Researcher: What is the target, and where does the binder sit on it?

Modeller: It is the purine-binding chemotaxis protein CheW from Panacagrimonas, perhaps only one domain of it. CheW proteins help link chemoreceptors to the kinase CheA. The site is mostly strands, with nonpolar residues such as Ile30, Val49 and Val117 lying among arginines, including Arg28, Arg113 and Arg119. Ile43 and Leu44 add a nonpolar helical edge.

Researcher: These are the chains we start from, a target and a 63-residue minibinder.
Target: MSAVVFPKATPEVGRDGDGGRDGDVVRRWIGFELAGQLYGVPILAVQEVLATAEIEPVPGTAHEVLGVINLRGQIVTVIDLRLRLGLSASASAAGPLVVFDGPSETLAARVDRVTHVRRIPDPAIKPAPRSGGAPCAAVLGIVTRDAELMTLLDVPALMR
Starting binder: PPEPFRSLSARRRFFAAFKRMIEEDIDIDEMFEGFLRYVANGEDPGFTDEQMEELMEWVEELQ

Here is the predicted structure of the unmutated complex.
């Protein structure tokens, strides 16, 4: 097997966003749609992404819990991310799953559609408007992309 | 659909390889986006034969 030649990025680390060597801390985010709006989670918080799957309903679970899937022998809870965020339910029972690996268990979240990968410098993330208090603790902040808002989510908060 | 991505186990391996490359600050965002849109939405990633070959070599090397 021949050696792979990458379009190599230097293995540098930014400091405080004023670095002469590395610049700002920049993380990559997976973008997706919920109800026609853009959301994102850090790529490194995501274990994997799956196409739509048959979800086995579980009686007596919270409203936003769609059920479970069998992921390589592990039972993984699947939530409807629209409902977790207080958005209207989708008419479709289909959609890709974004799988997060948390400290005690794995959680899958169904989204409408996966869209893009974005590099977002941490300083570019602005606080979400908080008129009368935040409606959802899972919102980390917002960033503007080509005049469209992208709402960035805090994965640990989603897993509560 | 690209043959190397057809099984769930292969898709997991490619996802893990992309994450490893991101941790090493390698600029693979366009290829990763194509991969994600394929595995999530069924959209053709549009990889050239050369890109696919390079990606497979990266995955093999990083595993």
């Amino acid at each position: 097997m021949s050696a792979v030649v990458f379009p190599k990025a230097t293995p540098e680390v930014g400091r405080d966003g004023d670095g002469g060597r590395d610049g700002d801390v920049v993380r990559r985010w997976i973008g997706f749609e919920l109800a026609g709006q853009l959301y994102g989670v850090p790529i490194l918080a995501v274990q994997e992404v799956l196409a739509t799957a048959e979800i086995e309903p579980v009686p007596g679970t919270a409203h936003e819990v769609l059920g479970v899937i069998n992921l390589r022998g592990q039972i993984v809870t699947v939530i409807d991310l629209r409902l977790r965020l207080g958005l209207s339910a989708s008419a479709s029972a289909a959609g890709p799953l974004v799988v997060f690996d948390g400290p005690s268990e794995t959680l899958a979240a169904r989204v409408d559609r996966v869209t893009h990968v974005r590099r977002i410098p941490d300083p570019a993330i602005k606080p979400a408007p908080r008129s009368g208090g935040a409606p959802c603790a899972a919102v980390l902040g917002i960033v503007t992309r080509d005049a469209e808002l992208m709402t960035l989510l805090d994965v640990p908060a989603l897993m509560r | 659909p690209p043959e190397p991505f057809r099984s769930l186990s292969a898709r997991r391996r490619f996802f893990a390889a992309f994450k490893r490359m991101i941790e090493e600050d390698i600029d693979i965002d366009e290829m990763f986006e194509g991969f994600l849109r394929y595995v999530a939405n069924g959209e053709d990633p549009g990889f050239t034969d050369e890109q696919m070959e390079e990606l497979m070599e990266w995955v093999e090397e990083l595993q």

Modeller: In that starting model, helices 1 and 2 make most of the contacts. Everything said here about structure and binding is computed; none of it is a laboratory measurement.

Researcher: Is the candidate with Asp27 to Glu, Leu36 to Ala and Ala40 to Leu worth pursuing for binding?

Modeller: No, it is predicted to bind far worse, so the parent stays. In the parent, Leu36 on helix 2 covers the target's Ile30 and Val49, Ala40 touches Pro96 and Val114, and Asp27 makes only slight loop contacts. The candidate settles into no reliable arrangement, so its new contacts can't be read. Losing leucine's nonpolar bulk may contribute, but the three mutations aren't separated.

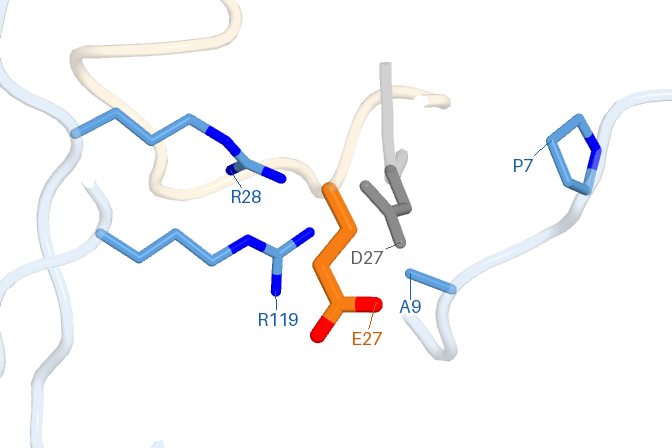
Asp27 to Glu laid onto the parent's pose, near target Arg28 and Arg119, with the old side chain gray, the new one orange and the target blue. These views use one predicted model apiece and draw its polar contacts as dashes; the description keeps to bonds found in a majority of the models.

Researcher: Could you give me your verdict on Asp29 to Glu with Gln51 to Glu: a help, a hindrance, or neither?

Modeller: Neither, really; predicted binding is about level, and the parent is kept. On helix 2, Asp29 touches the target's Arg28 and Val117 and forms salt bridges with Arg28 and Arg119. Glu29 keeps all of that, probably because it carries the same negative charge. Residue 51, on helix 3, has no lasting target contact either way.

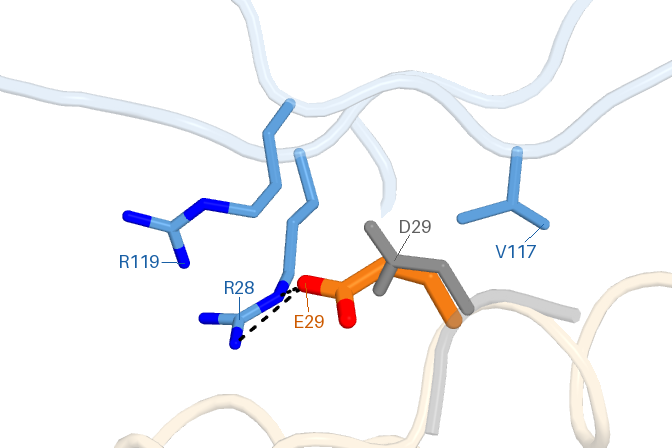
Asp29 to Glu beside target Arg28, Val117 and Arg119.

Researcher: Tag this one better, worse or tie: Leu8 to Met, Phe15 to Lys and Asn41 to Tyr.

Modeller: Worse, and by a large margin in the predictions; the parent stands. Phe15, on helix 1, lies against the target's Ile30, Val46, Gln47 and Glu48. Asn41, on helix 2, hydrogen-bonds through its side chain to the backbone of Val114. No trustworthy pose emerges for the candidate. I suspect that lysine is a poor stand-in for a nonpolar aromatic ring at 15, but the mutations came together.

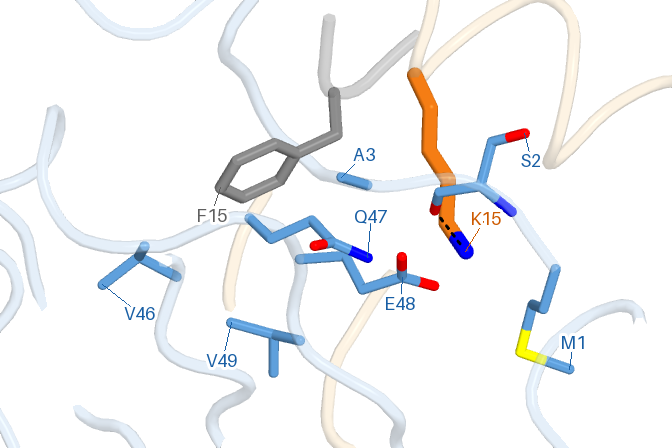
Phe15 to Lys near target Val46, Gln47, Glu48 and Val49.

Researcher: Is the combination of Asp25 to Asn, Asp29 to Thr and Asn41 to His harmful or helpful?

Modeller: Harmful, apparently: predicted binding is worse, and the parent remains. Asp25, in the loop after helix 1, loses its salt bridge with the target's Arg28 on becoming Asn. Thr29 keeps Val117 but gives up the salt bridges with Arg28 and Arg119. His41 retains the hydrogen bond to Val114's backbone and adds contact with Pro96 and Arg113. The likeliest reason is the loss of two negative charges facing arginines.

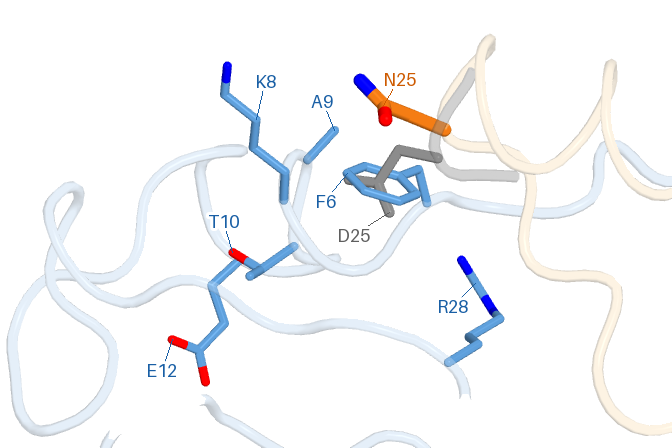
Asp25 to Asn near target Arg28, Lys8 and Ala9.

Researcher: Is the candidate with Ile26 to Pro and Asn41 to Tyr worth pursuing?

Modeller: Not for binding; it is predicted to be about unchanged, so the parent carries on. Ile26, in the same loop, hydrogen-bonds through its backbone to the target's Arg28. Pro26 loses that, while the neighbouring Ile22 gains a backbone hydrogen bond to Arg28 as the binder resettles. Tyr41 keeps the bond to Val114's backbone and also covers Pro96. These gains and losses may offset each other.

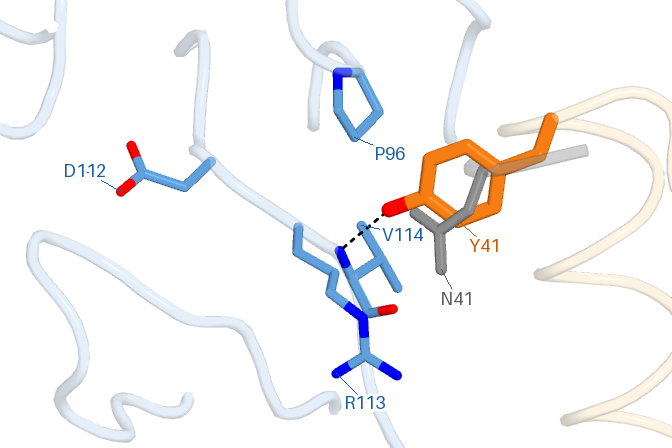
Asn41 to Tyr beside target Pro96, Arg113 and Val114.

Researcher: What's your verdict on Glu23 to Gln, Asp29 to Glu and Asn41 to Tyr together: help, hindrance or neither?

Modeller: A help, by prediction, and this candidate becomes the new parent. Gln23, on helix 1, still touches the target's Leu44, now without a charge. Glu29 holds its salt bridges with Arg28 and Arg119, and Tyr41 adds Pro96 to the hydrogen bond with Val114's backbone. Tyrosine's larger aromatic surface may help, but changes like those at 29 and 41 were level in earlier company, so credit belongs to the set.

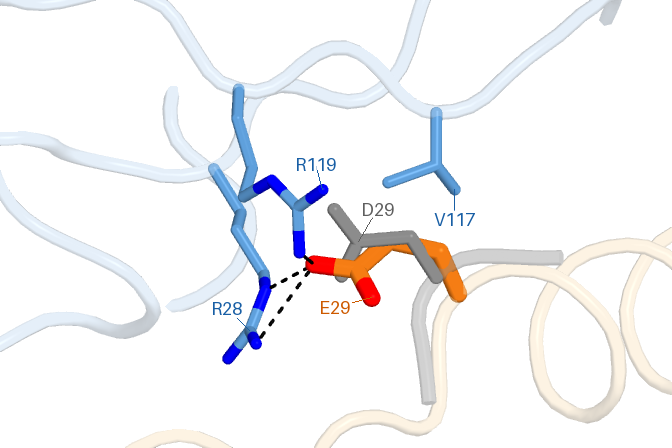
Asp29 to Glu beside target Arg28, Val117 and Arg119.

Researcher: On that new parent, tag Asp25 to Gly with Ile26 to Leu: better, worse or tie?

Modeller: Tie, as predicted, and the parent is retained. Residue 25 bonds backbone to backbone with the target's Ala9, and Gly25 preserves that. Leu26 keeps Ile26's contact with Phe6 and its backbone hydrogen bond to Arg28, and also reaches Lys8. Leucine and isoleucine are similar in size and polarity, which probably explains the easy exchange at 26.

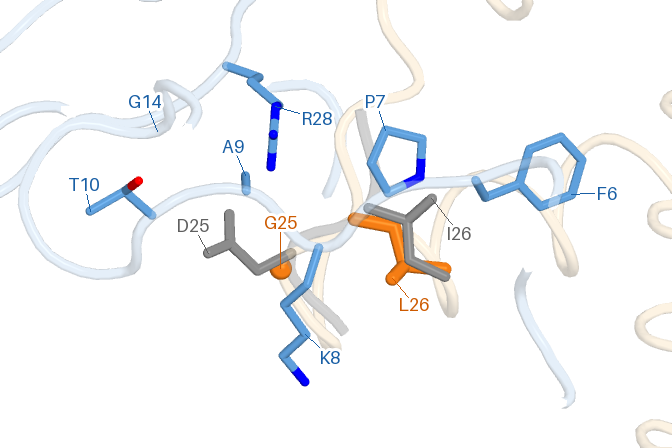
Asp25 to Gly and Ile26 to Leu near target Phe6, Lys8, Ala9 and Arg28.

Researcher: Is Glu33 to Gln, with Glu50 to Asn and Glu54 to Trp, harmful or helpful?

Modeller: Neither, apparently; predicted binding is much the same, and the parent holds. On helix 2, Gln33 keeps Glu33's contacts with the target's His116 and Val117, and its side-chain hydrogen bond to Val117's backbone. On helix 3, Asn50 loses a faint touch on Val5, while Trp54 trades Met1, Ser2 and Phe6 for Pro7. Gln probably works at 33 because it is still polar enough to hydrogen-bond.

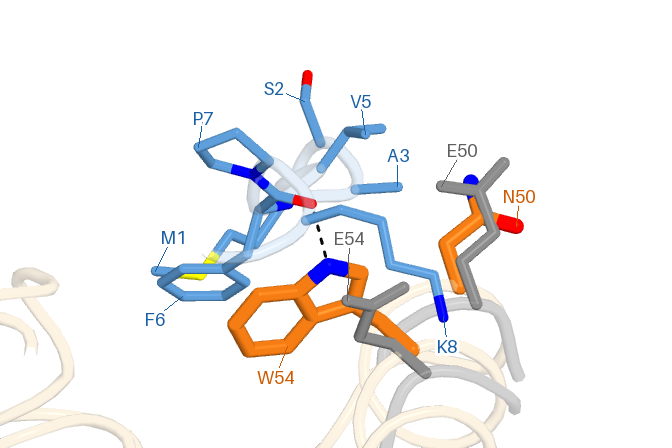
Glu50 to Asn and Glu54 to Trp near target Met1, Ser2, Phe6 and Pro7.

Researcher: Is the candidate with Leu8 to Asp, Lys19 to Tyr and Tyr41 to Met worth pursuing?

Modeller: No, it is predicted to bind far worse, and the parent stays. Asp8, on helix 1, gains a salt bridge with the target's Arg72 but sits close to the like-charged Glu48. Tyr19 still reaches the helical edge, touching Ile43 and Leu44. Met41 touches Arg113 and Val114 but loses Pro96 and the hydrogen bond to Val114's backbone, which its nonpolar side chain is poorly suited to make. That loss may matter, though nothing here isolates it.

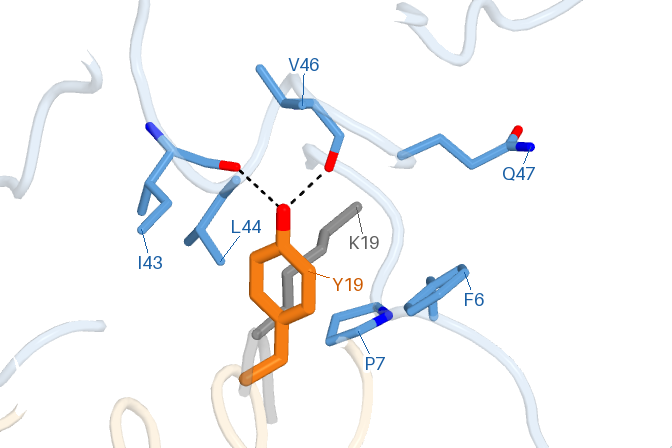
Lys19 to Tyr near target Ile43, Leu44 and Val46.

Researcher: And your verdict on Lys19 to Ile with Glu33 to Thr: help, hindrance or neither?

Modeller: Neither, by prediction, so the parent is unchanged. Lys19, on helix 1, hydrogen-bonds through its side chain to the backbone of the target's Leu44 and Val46. Ile19 loses those bonds but touches both Ile43 and Leu44. Thr33 drops Val117's side chain yet keeps the hydrogen bond to its backbone. At 19, nonpolar contact may make up for the lost polar ones.

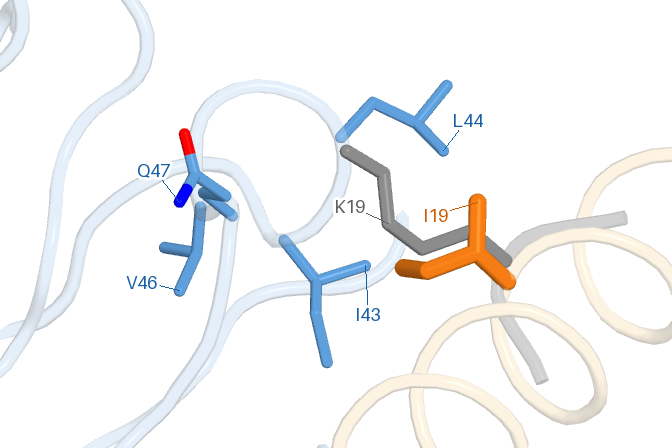
Lys19 to Ile near target Ile43, Leu44 and Val46.

Researcher: Tag Lys19 to Met, Ile22 to Leu and Glu54 to Tyr: better, worse or tie?

Modeller: Worse, according to the predictions; the parent is kept. Met19 touches the target's Ile43 but no longer Leu44. Leu22, on helix 1, stays with Arg28 and loses both Ile43 and Leu44. Tyr54 has no stable contact, whereas Glu54 touches Met1, Ser2 and Phe6. Thinner nonpolar cover on the helical edge is a plausible cause, but the mutations are not separated.

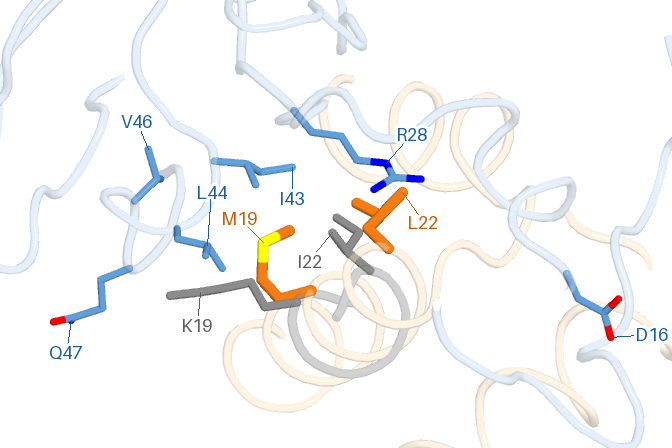
Lys19 to Met and Ile22 to Leu near target Arg28, Ile43 and Leu44.

Researcher: Is Gln23 to Asn, with Val39 to Ala and Glu54 to Val, harmful or helpful?

Modeller: Harmful, apparently, with a large predicted loss, so the parent stays. Yet Asn23 still touches the target's Leu44, and Ala39, on helix 2, keeps both Val49 and the backbone-to-backbone hydrogen bond with Ala51. Val54 moves to Val4 and Phe6, losing its predecessor's hydrogen bond to Ser2's backbone. These contacts don't account for so large a drop.

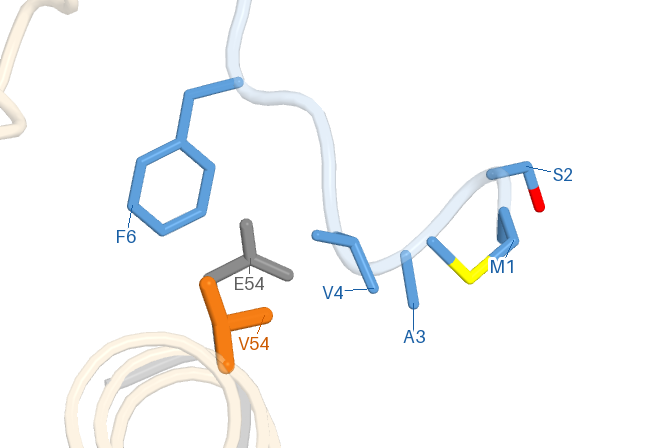
Glu54 to Val near target Met1, Ser2, Val4 and Phe6.

Researcher: Is the candidate with Lys19 to Met, Tyr41 to His and Glu53 to Ala worth pursuing?

Modeller: Not for binding; the prediction is roughly level, and the parent remains. Met19 touches the target's Ile43 and Leu44 without Lys19's hydrogen bonds. His41 keeps Pro96 and the bond to Val114's backbone, and adds Arg113. Residue 53, on helix 3, makes no lasting contact before or after. Histidine, also aromatic and able to hydrogen-bond, seems a fair substitute for tyrosine.

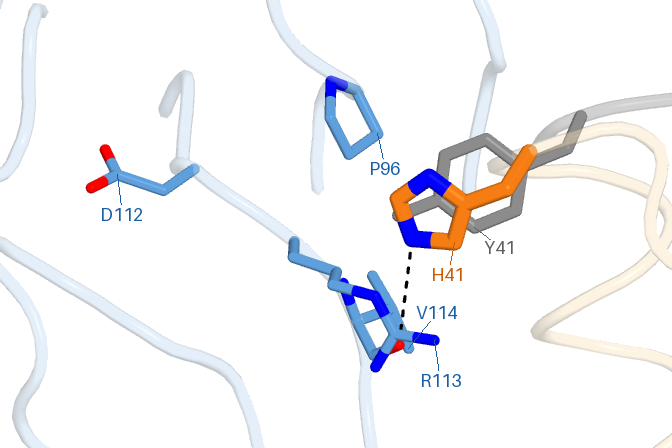
Tyr41 to His beside target Pro96, Arg113 and Val114.

Researcher: What is your verdict on Val39 to Tyr, Ala40 to Arg and Glu50 to Val: help, hindrance or neither?

Modeller: A hindrance, and a large one in the predictions; the parent stands. Val39 touches the target's Val49 and pairs by backbone with Ala51, while Ala40 sits against Pro96. The candidate gives no dependable pose, so any replacement contacts are unknown. Tyrosine and arginine are much bigger than valine and alanine, and crowding is a reasonable suspicion, though not one this set can prove.

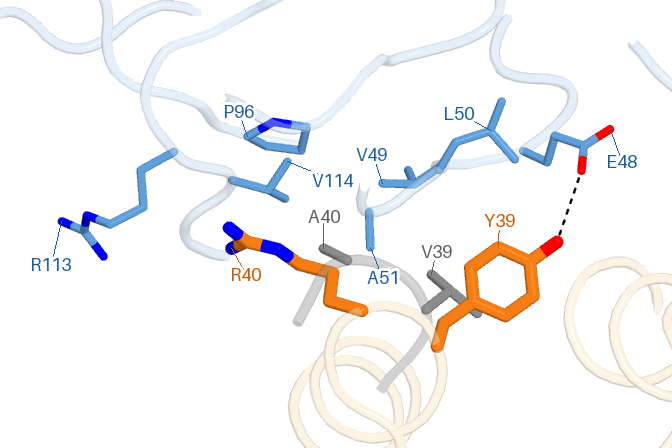
Val39 to Tyr and Ala40 to Arg near target Val49, Ala51, Pro96 and Val114.

Researcher: Tag Asp27 to Glu with Phe32 to Met: better, worse or tie?

Modeller: Better, by prediction, and it becomes the new parent. Glu27, in the loop, gives up a backbone-to-backbone hydrogen bond with the target's Pro7 and only grazes Arg28. On helix 2, Met32 keeps Ile43 and Val117 but releases Ile30, which Phe15 now touches along with Ile43. Methionine's flexible, nonpolar side chain may suit this patch, but the gain belongs to the pair.

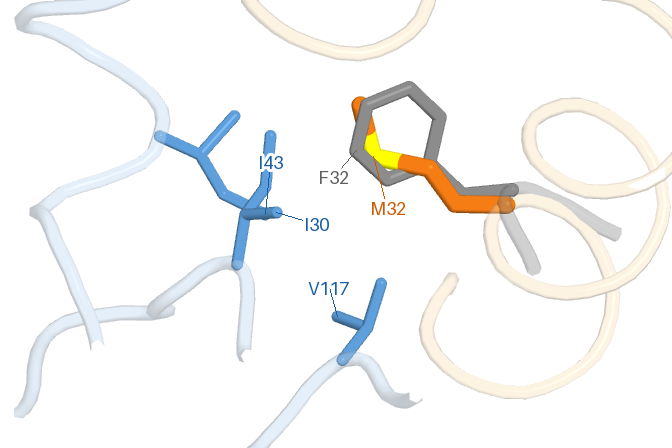
Phe32 to Met near target Ile30, Ile43 and Val117.

Researcher: From this parent, is Ser9 to Gln, with Lys19 to Ile and Glu33 to Met, harmful or helpful?

Modeller: Harmful, apparently: predicted binding falls a long way, and the parent is retained. No convincing pose forms. Ser9, on helix 1, only brushes the target's Arg72, and Ile19 was tolerated in an earlier candidate. Glu33 hydrogen-bonds to Val117's backbone through its side chain. Gln and Thr can do that too, but Met is poorly suited to it, so it is a suspect rather than a proven cause.

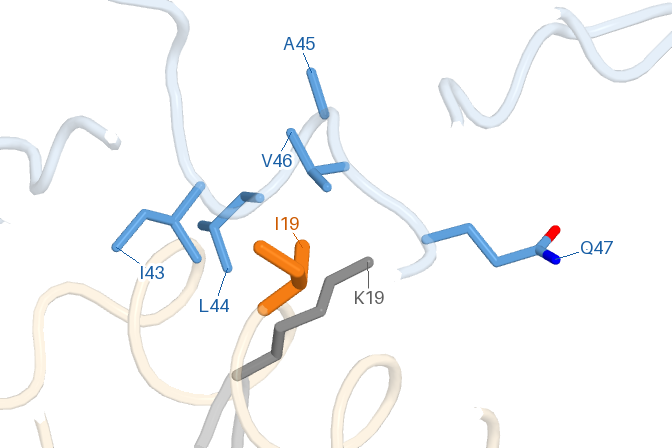
Lys19 to Ile laid onto the parent's pose, near target Ile43, Leu44 and Val46.

Researcher: Is the candidate with Arg12 to Tyr, Asp25 to Gly and Glu29 to Asp worth pursuing?

Modeller: No, it is predicted to bind far worse, so the parent stays. Tyr12, on helix 1, still touches the target's Glu48 and Arg72 and adds Gln47. Asp29 keeps a salt bridge with Arg28. Gly25, however, loses Asp25's salt bridges with Arg28 and Arg119. That lost charge may hurt; Gly25 was level earlier, in a parent whose model lacked those bridges. Arg12 to Tyr can't be cleared either.

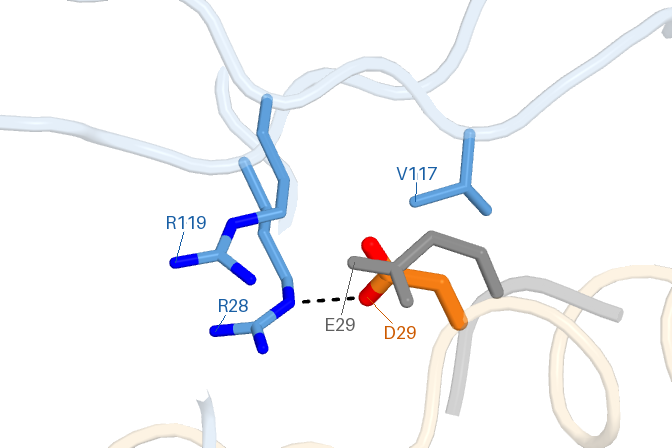
Glu29 to Asp beside target Arg28, Val117 and Arg119.

Researcher: Your verdict on Glu29 to Arg with Tyr41 to Gln: help, hindrance or neither?

Modeller: A hindrance, with a large predicted loss; the parent is kept. Arg29 still touches the target's Val117, but the salt bridge with Arg28 is gone and Arg118 is now a like-charged neighbour. Gln41 keeps Arg113 and the hydrogen bond to Val114's backbone while losing Pro96, and the binder shifts. Putting positive charge among arginines is the likeliest problem, though Gln41 may share the blame.

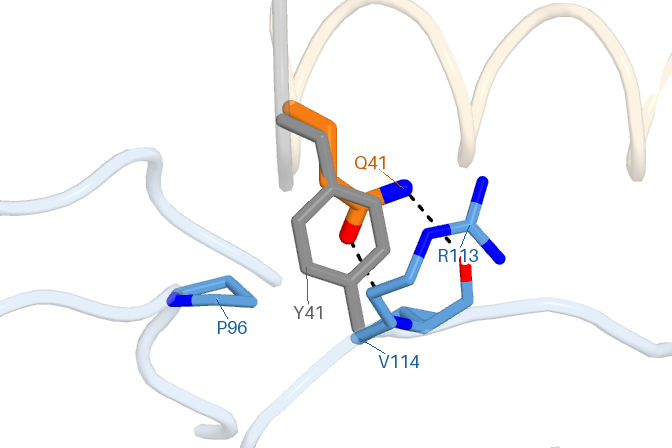
Tyr41 to Gln, with the old binder laid onto the new pose, near target Pro96, Arg113 and Val114.

Researcher: Which design is best overall?

Modeller: The current parent, which differs from the start by Glu23 to Gln, Asp27 to Glu, Asp29 to Glu, Phe32 to Met and Asn41 to Tyr. It is predicted to bind better than the start, with a confident modelled interface.
Final binder: PPEPFRSLSARRRFFAAFKRMIQEDIEIEEMMEGFLRYVAYGEDPGFTDEQMEELMEWVEELQ

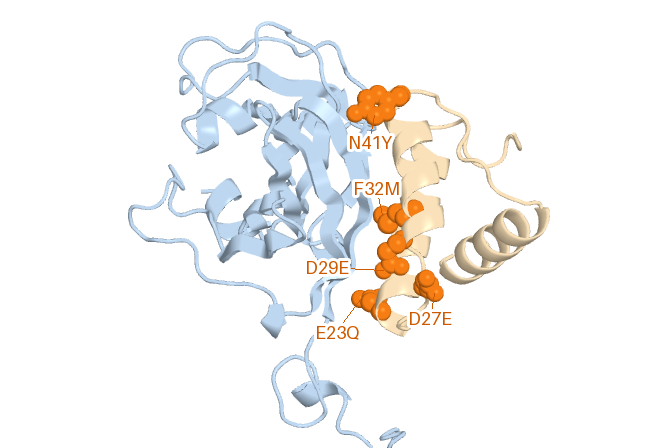
The whole final complex, with the target pale blue, the binder pale orange and the side chains that differ from the start shown as orange spheres.

Researcher: So what does this target want from a binder?

Modeller: The predictions favor two helices that combine nonpolar cover with well-placed negative charge. On helix 1, keep Phe15 against Ile30 and Val46, and Ile22 against Ile43 and Leu44; their replacements appear only in losing sets. Position 19 is more forgiving, since Lys, Ile and Met can all serve.

Researcher: And the loop and helix 2?

Modeller: Position 29 wants an acid, Asp or Glu, facing Arg28 and Arg119. Asp25 can add to that, though Gly there is level once. Position 33 seems to want a side chain that can hydrogen-bond to Val117's backbone: Glu, Gln or Thr. Position 32 accepts nonpolar Phe or Met. Leu36, Val39 and small Ala40 are best left alone, since every set that changes them loses heavily, though none isolates one. At 41, Tyr or His fits, touching Pro96 and bonding to Val114's backbone.

Researcher: What should be avoided?

Modeller: Above all, positive charge at 29, beside the target's arginines. Be wary too of bulk at 40, of Met at 33 or 41, and of lysine in place of Phe15. Those warnings come from combined mutations, so they are predicted tendencies, not settled rules.